# Mutations in a minibinder against a cyclophilin-like protein from Ramlibacter albus

A tryptophan on a surface loop is the most distinctive residue of this site on the cyclophilin-like domain-containing protein of Ramlibacter albus. Around it lie tyrosines, leucines and several charged side chains. The binder is a 72-residue minibinder that meets them with two helices and the connecting loop.

Target sequence: MKIVIEIDGKPIAATLDDTTMGREFAAMLPLTLTLTDYGNMEKVAELPRKLAPRDAPRGADPDIGDIAYYPAWGKVRIFYKDLGYLDGLVKLGSIDASIAPLQVPGPLRVVIKRLEPAR

Starting binder sequence: MSVEEAKEIIRTIIRILEILIEIVEEMIEEIQEETGKEDEEAQEILKRLYILMVKLHNMKWYSEYALEELSQ

The predicted pose of the binder on its target:
């Protein structure tokens, strides 16, 4: 599923995976979130509710630009550093463009929404 | 040991994990605020604390799951 992350009205293209948690995240859109830096490794935000709270966490090895979720931690995150395999992480999707706008230090207010067909 | 005693022990474990999570969170915040992104030693420490935080949250999740199983 194609989505957009808007920072100050500037769209960043992304794609959500067709998975249980990816669909659960898509069902919450549109979302206005404040992304903050965590450990100088990722942008993170709280969600209004947990994704698929009954699913056991599985691990993932996220790439830079991946959008992921920790069921145990309850936060959505976008990585800008490679951390290797992380137990309990669930990948939701990935950024399709440059992640440079997401690497700007400090809080970022974003609007995340489904990409409507431009026809 | 009774089911209720087991549940109380698990609740205590969860409380301890919450305290440890707060301690590690404060460590990450302090280091992140006091250092720049080009400080390689600080970045390595942050990476290790991040991985520790992941493990603490996983242990809490499994403890909560165990409590749920005993309550069914």

All structures and effects on binding come from a prediction model and are presumably reasonable estimates, but none is a measurement. Each variant is compared with the parent sequence, meaning the best design up to that point.

## 1. Positions 37, 54 and 61

The mutations are K to I at position 37, V to Y at position 54 and W to Y at position 61. In the starting design, loop residue K37 lies against target N40, while on helix 2, V54 meets target Y70 and W61 covers target A56, P57 and A72.

With these mutations, binding is likely to be poorer, and the parent sequence stays. The model cannot place the variant reliably. Crowding by the larger side chain at position 54 is one possible cause.

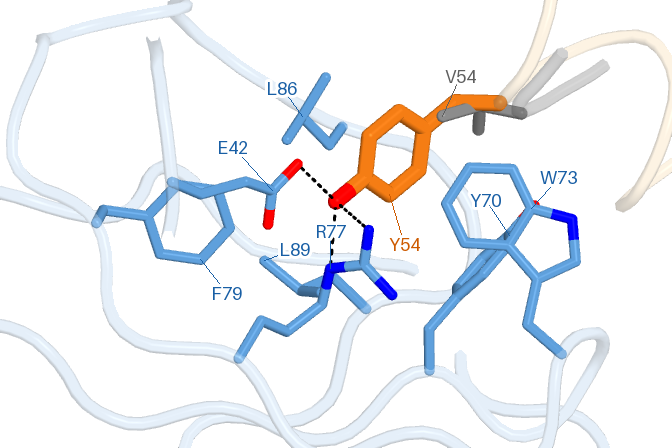
V to Y at position 54 near target E42, Y70, W73 and R77, with the old side chain gray, the new one orange and target residues blue. Here and below, any dashes link polar atoms that lie close in one sampled model; the text follows the consensus of the predictions, so the two can differ.

## 2. Positions 37, 47 and 50

This variant has K to Q at position 37, K to R at position 47 and Y to H at position 50. Binder K37 touches target N40, and K47 rests on target M41 and L83. Binder Y50 contacts target Y38, L83 and L86 and hydrogen-bonds to E42.

By the model's reckoning, the variant is a weaker binder than the parent, and it is dropped. No dependable complex emerges. Histidine may be too polar for the leucines around position 50.

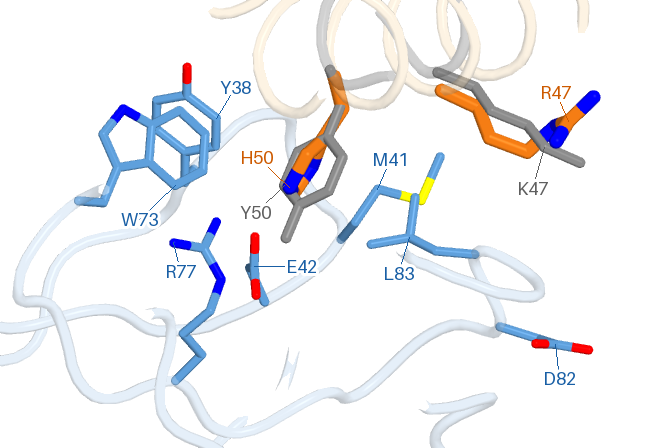
Y to H at position 50 and K to R at position 47, with target Y38, M41, E42 and L83.

## 3. Positions 37, 43 and 58

The binder is changed by K to I at position 37, Q to M at position 43 and N to L at position 58. Binder K37 touches target N40, Q43 hydrogen-bonds to target K81, and N58 to the backbone of target D87.

The predicted result is enhanced binding, and this variant becomes the parent sequence. Binder I37 contacts target N40 and K81, M43 contacts both of these and M41, and L58 lies against target D87. Binder K55 gains a salt bridge to D87, and T35 a backbone hydrogen bond to N40. Nonpolar packing may be worth more here than the original hydrogen bonds, which compete with water, but no single mutation can be credited.

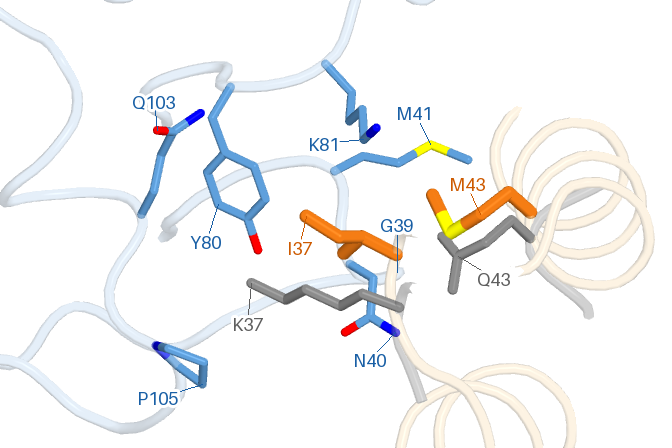
Q to M at position 43 and K to I at position 37, with target N40, M41 and K81.

## 4. Positions 32, 47 and 53

The mutations are Q to E at position 32, K to E at position 47 and M to A at position 53. Binder Q32, on helix 1, hydrogen-bonds to the backbone of target D37 and G39. Binder K47 rests on target M41 and L83, and M53 on target W73.

If these are made, binding is likely to be much poorer, so the parent is kept. The binding geometry becomes uncertain. Glutamate cannot donate hydrogen bonds as glutamine does, and the new negative charges may be unwelcome near target D37 and D82.

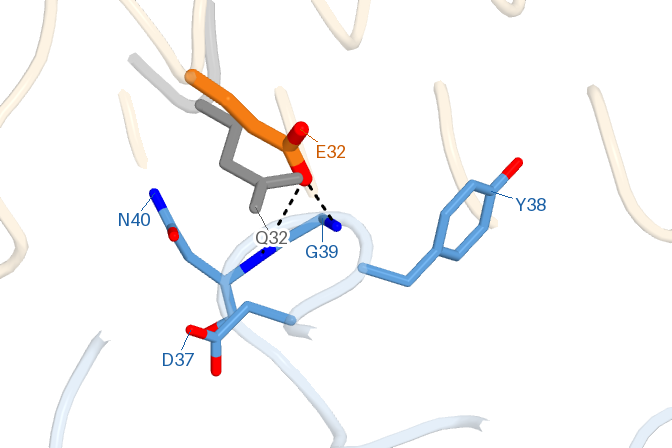
Q to E at position 32, with target D37, Y38, G39 and N40.

## 5. Positions 16, 50 and 53

This variant has I to T at position 16, Y to K at position 50 and M to A at position 53. Binder I16 has no lasting target contact. Y50 sits among target Y38, E42, Y70, W73, L83 and L86, and M53 touches W73.

The model rates it a far weaker binder, and it is discarded without a reliable structure. Lysine probably brings charge into a largely hydrophobic patch, while alanine offers little cover for the target's tryptophan.

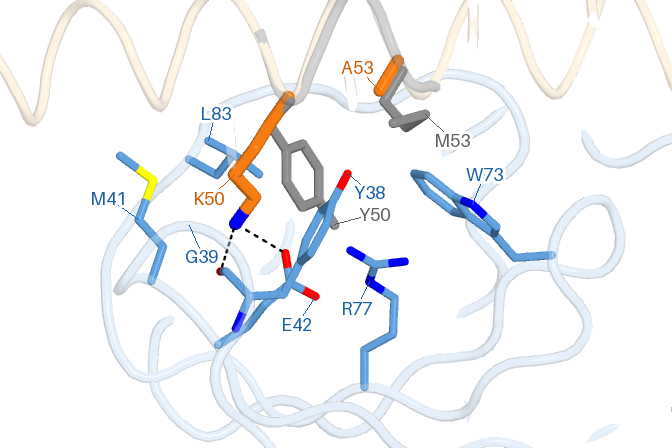
Y to K at position 50 and M to A at position 53, with target Y38, E42, W73 and L83.

## 6. Positions 25, 57 and 62

The binder is changed by E to L at position 25, H to K at position 57 and Y to A at position 62. Binder E25 hydrogen-bonds to target Y38 and H57 to target W73, while Y62 only grazes target A56.

A large impairment is predicted, and the parent stands. The variant has no well-defined placement. Loss of the hydrogen bonds to the two aromatic residues is a plausible explanation.

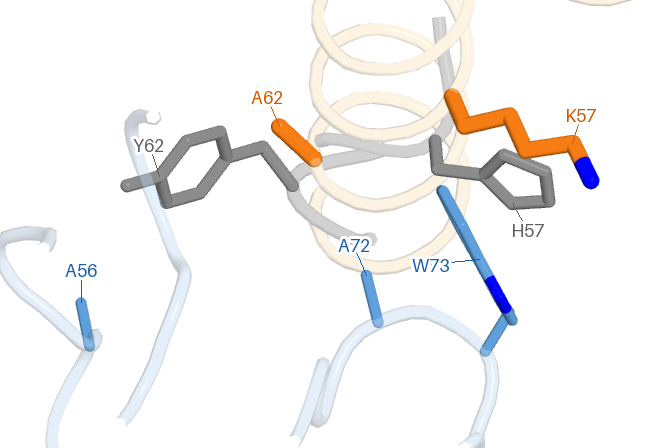
H to K at position 57 and Y to A at position 62, with target A56, A72 and W73.

## 7. Positions 50, 53 and 68

The mutations are Y to D at position 50, M to R at position 53 and E to Y at position 68. Binder Y50 occupies the target's aromatic and leucine patch, M53 touches target W73, and E68 forms a salt bridge with target R54.

Binding is likely to be much poorer, and none of the mutations is retained. The model finds no convincing complex. Aspartate would be costly to bury beside target E42, and the salt bridge is also given up.

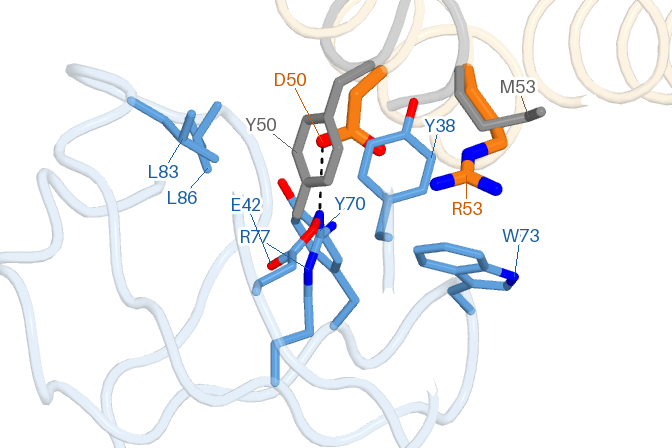
Y to D at position 50 and M to R at position 53, with target Y38, E42, W73 and R77.

## 8. Positions 25, 53 and 58

This variant has E to P at position 25, M to I at position 53 and L to F at position 58. The original residues contact target Y38, W73 and D87, respectively.

It is computed to bind far more weakly than the parent and is set aside. Its position on the target is unresolved. Proline may distort helix 1, and it cannot reproduce the side-chain hydrogen bond to Y38.

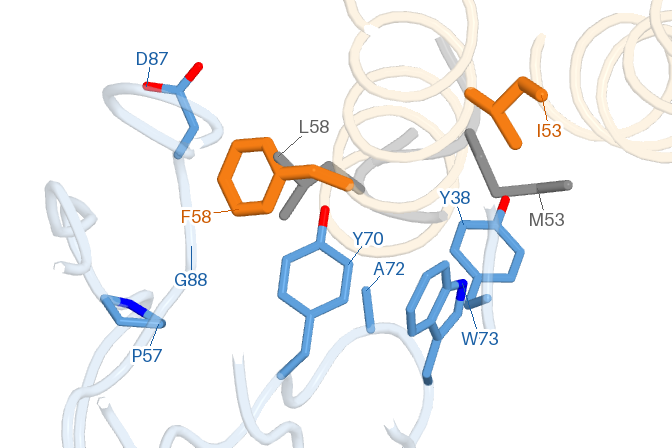
L to F at position 58 and M to I at position 53, with target Y38, W73 and D87.

## 9. Positions 50 and 54

The binder is changed by Y to V at position 50 and V to Y at position 54, one helical turn apart. Binder Y50 fills the central patch and hydrogen-bonds to target E42, while V54 touches target Y70 and W73.

A large enhancement is predicted, and this variant becomes the parent sequence. Binder V50 retains contact with target Y38 and L83. Binder Y54 lies against target Y70, W73 and L86, hydrogen-bonds to E42 and R77, and makes a backbone hydrogen bond with Y70. Binder K47 also gains a hydrogen bond to the backbone of target D82.

The tyrosine appears to serve this pocket better from position 54, where its hydroxyl reaches both charged residues. Variant 1 placed it there with Y50 still present, which suggests that the smaller valine makes room, although that variant carried other mutations.

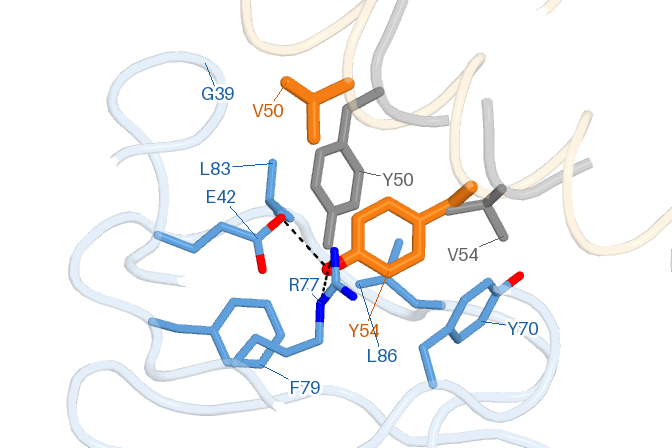
Y to V at position 50 and V to Y at position 54, with target E42, Y70, R77, L83 and L86.

## 10. Positions 54 and 57

The mutations are Y to L at position 54 and H to L at position 57. Binder Y54 hydrogen-bonds to target E42 and R77, and H57 contacts target A72 and hydrogen-bonds to W73.

With both made, binding is likely to be poorer, so the parent is retained. The leucines still touch W73, and L54 keeps most of the tyrosine's neighbours, but the side-chain hydrogen bonds disappear. Hydrophobic contact alone seems insufficient at this pair of positions.

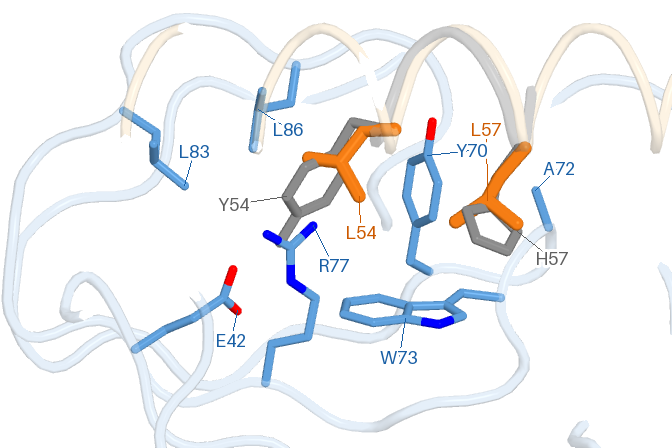
Y to L at position 54 and H to L at position 57, with target E42, A72, W73 and R77.

## 11. Positions 17 and 60

This variant has L to S at position 17 and K to R at position 60. Neither original residue contacts the target consistently.

By the model's reckoning, it binds about as well as the parent, which stays. Binder S17 remains outside the interface and R60 only brushes target A72, consistent with the small effect.

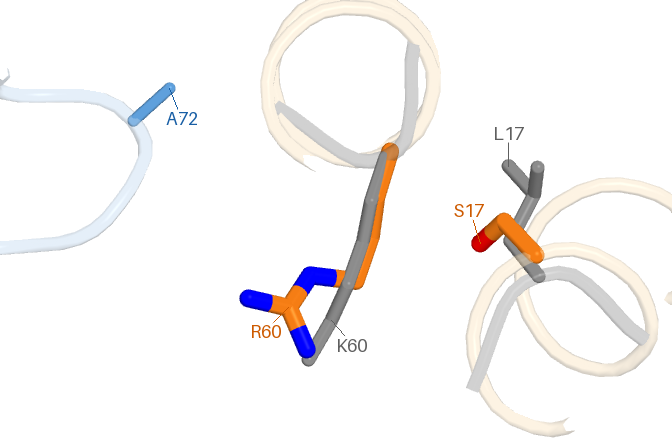
K to R at position 60 and L to S at position 17, with target A72.

## 12. Positions 35 and 61

The binder is changed by T to S at position 35 and W to Y at position 61. Binder T35 grazes target N40, and W61 covers target A56, P57 and A72.

No net effect on binding is predicted, and the parent is unchanged. Binder S35 behaves like the threonine, while Y61 keeps only the A72 contact. Binder M43 picks up target M41 and K81, which may compensate, or the smaller ring may simply suffice.

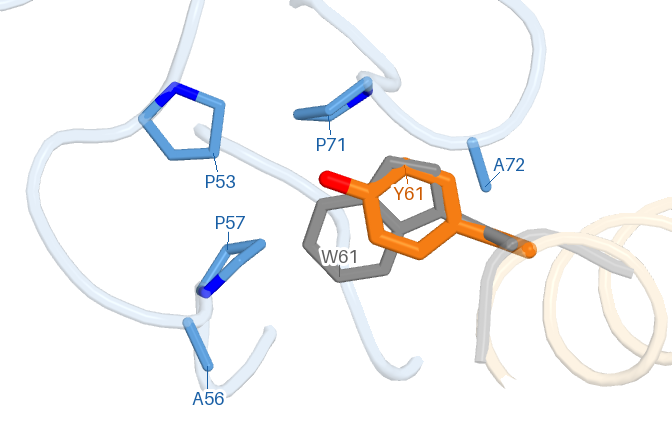
W to Y at position 61, with target P53, A56, P57, P71 and A72.

## 13. Positions 43 and 46

The mutations are M to F at position 43 and L to E at position 46. Binder M43 now rests on target N40, and L46 on target G39 and N40.

Binding is likely to be comparable, and the parent is kept. Binder F43 contacts target M41 and K81, and E46 adds a hydrogen bond to N40. Binder Q32, however, loses its hydrogen bonds to the target backbone, so gains and losses may cancel.

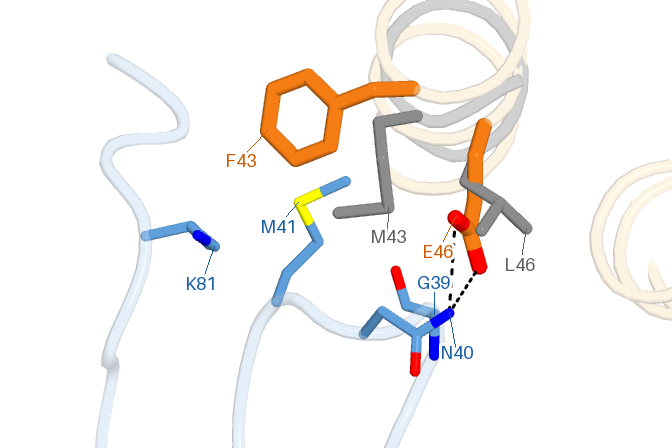
L to E at position 46 and M to F at position 43, with target G39, N40, M41 and K81.

## 14. Positions 25, 47 and 57

This variant has E to L at position 25, K to Q at position 47 and H to R at position 57. The original residues hydrogen-bond to target Y38, the D82 backbone and W73, respectively.

The model makes it a weaker binder, and it is not carried forward. Binder Q47 hydrogen-bonds to the backbone of target L83 instead, L25 scarcely reaches Y38, and R57 contacts target Y70 and W73 without a hydrogen bond. As in variant 6, losing the polar partners of Y38 and W73 may be responsible.

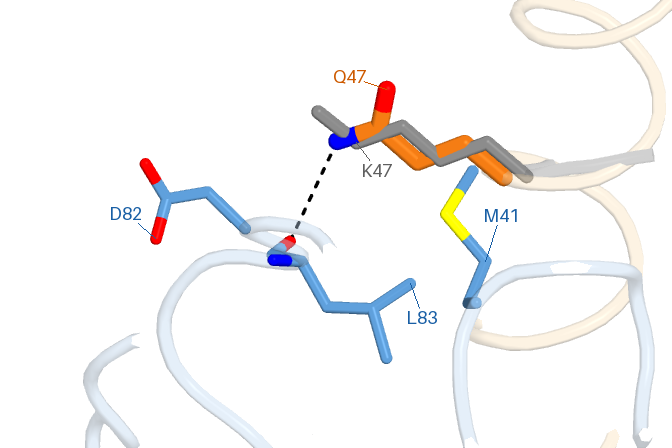
K to Q at position 47, with target M41, D82 and L83.

## 15. Positions 32, 47 and 50

The binder is changed by Q to R at position 32, K to I at position 47 and V to T at position 50. Binder Q32 hydrogen-bonds to the backbone of target D37 and G39, and K47 to that of D82. Binder V50 touches target Y38 and L83.

A large impairment is predicted, and the parent remains. The new side chains keep similar neighbours, but those backbone hydrogen bonds are gone. Threonine also puts a hydroxyl against a nonpolar surface, which may add to the cost.

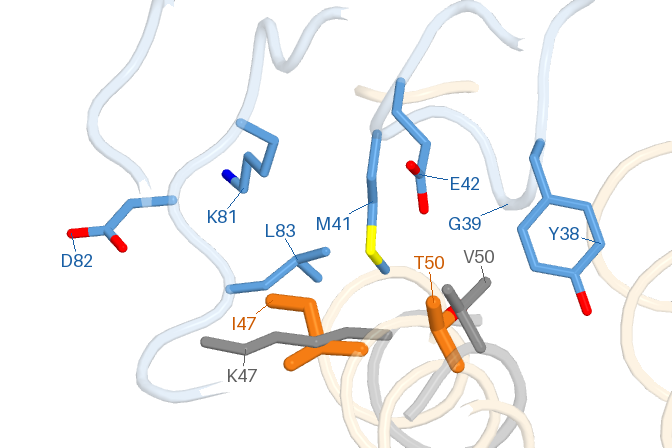
V to T at position 50 and K to I at position 47, with target Y38, M41, D82 and L83.

## 16. Positions 46 and 58

The mutations are L to F at position 46 and L to F at position 58. Binder L46 lies on target G39 and N40, and L58 on target D87.

If both are made, binding is likely to be much poorer, so neither is adopted. Binder F46 keeps the same neighbours, and F58 adds target G88 and a backbone hydrogen bond with Y70. Binder Q32 and H57 lose some packing, but the contacts do not explain so large a drop. The rings may be too bulky for these loops.

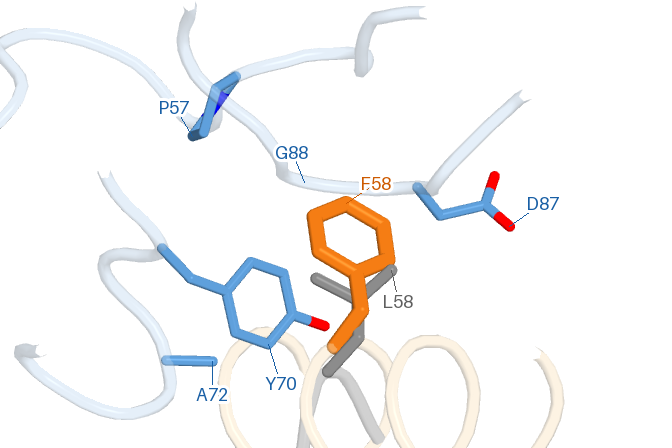
L to F at position 58, with target Y70, D87 and G88.

## 17. Positions 16, 25 and 62

This variant has I to T at position 16, E to D at position 25 and Y to K at position 62. Binder I16 makes no lasting target contact, E25 rests on and hydrogen-bonds to target Y38, and Y62 grazes target A56.

By the model's reckoning, it is a stronger binder, and it becomes the parent sequence. Binder D25 preserves the hydrogen bond with a shorter side chain, T16 and K62 make no consistent target contact, and I37 regains target K81. These small differences do not clearly account for the gain.

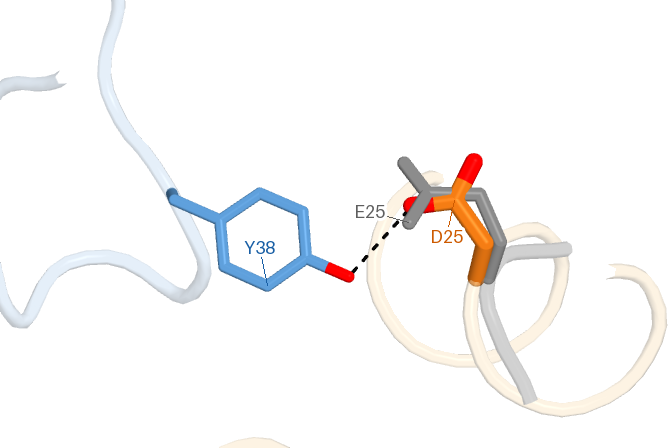
E to D at position 25, with target Y38.

## 18. Positions 43, 46 and 58

The binder is changed by M to F at position 43, L to T at position 46 and L to I at position 58. Binder M43 touches target N40, L46 touches target G39 and N40, and L58 touches target D87.

Impaired binding is predicted, and the parent is retained. Binder F43 and T46 leave N40 for target M41, and I58 adds target A72. Binder Q32 exchanges its bond to the target D37 backbone for one to N40. Since F43 is tolerated in variant 13, suspicion falls on the β-branched threonine and isoleucine, which suit helices less well than leucine.

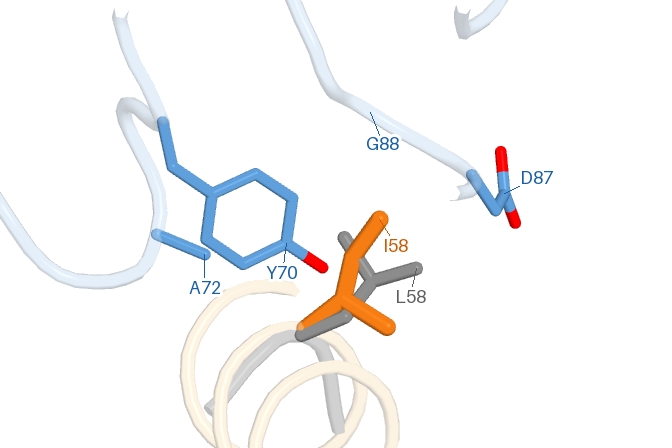
L to I at position 58, with target Y70, A72, D87 and G88.

## The resulting design

The best design is variant 17, which also carries the mutations of variants 3 and 9. It is predicted to bind far better than the starting design, and its interface is modelled with confidence.

Final binder sequence: MSVEEAKEIIRTIIRTLEILIEIVDEMIEEIQEETGIEDEEAMEILKRLVILMYKLHLMKWKSEYALEELSQ

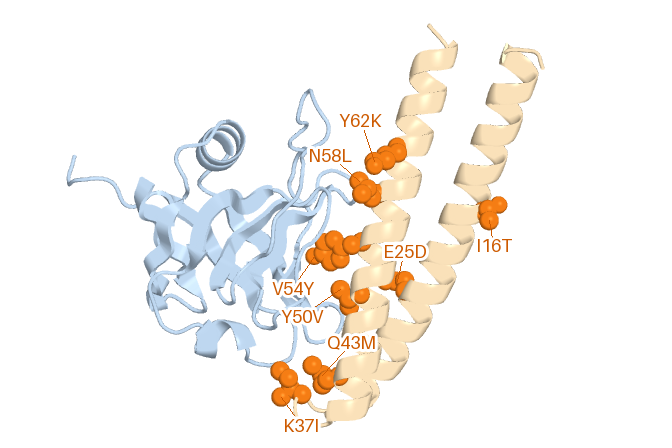
The final complex, with the target pale blue, the binder pale orange and side chains that differ from the start as orange spheres.

## What the target wants from a binder

The predictions favor a tyrosine at binder position 54, packed among target Y70, W73 and L86 and hydrogen-bonded to E42 and R77, together with a small nonpolar residue such as valine at position 50. Around this pair, they favor a histidine at position 57 and a methionine at position 53 against target W73, and an aromatic ring at position 61 near target A72.

Elsewhere on the binder, the favored hydrogen-bonding residues are an acid at position 25 for target Y38, a glutamine at position 32 for the D37 and G39 backbone, and a lysine at position 47 for the D82 backbone. Nonpolar side chains suit positions 28, 37, 43 and 58, and position 46 accepts leucine or, alongside F43, glutamate.

The predictions disfavor polar or charged replacements at position 50, tyrosines at both 50 and 54, phenylalanines at 46 and 58, proline within helix 1, and removal of the hydrogen bonds above. Every variant combines mutations, so these preferences are inferred from combinations and remain untested by experiment.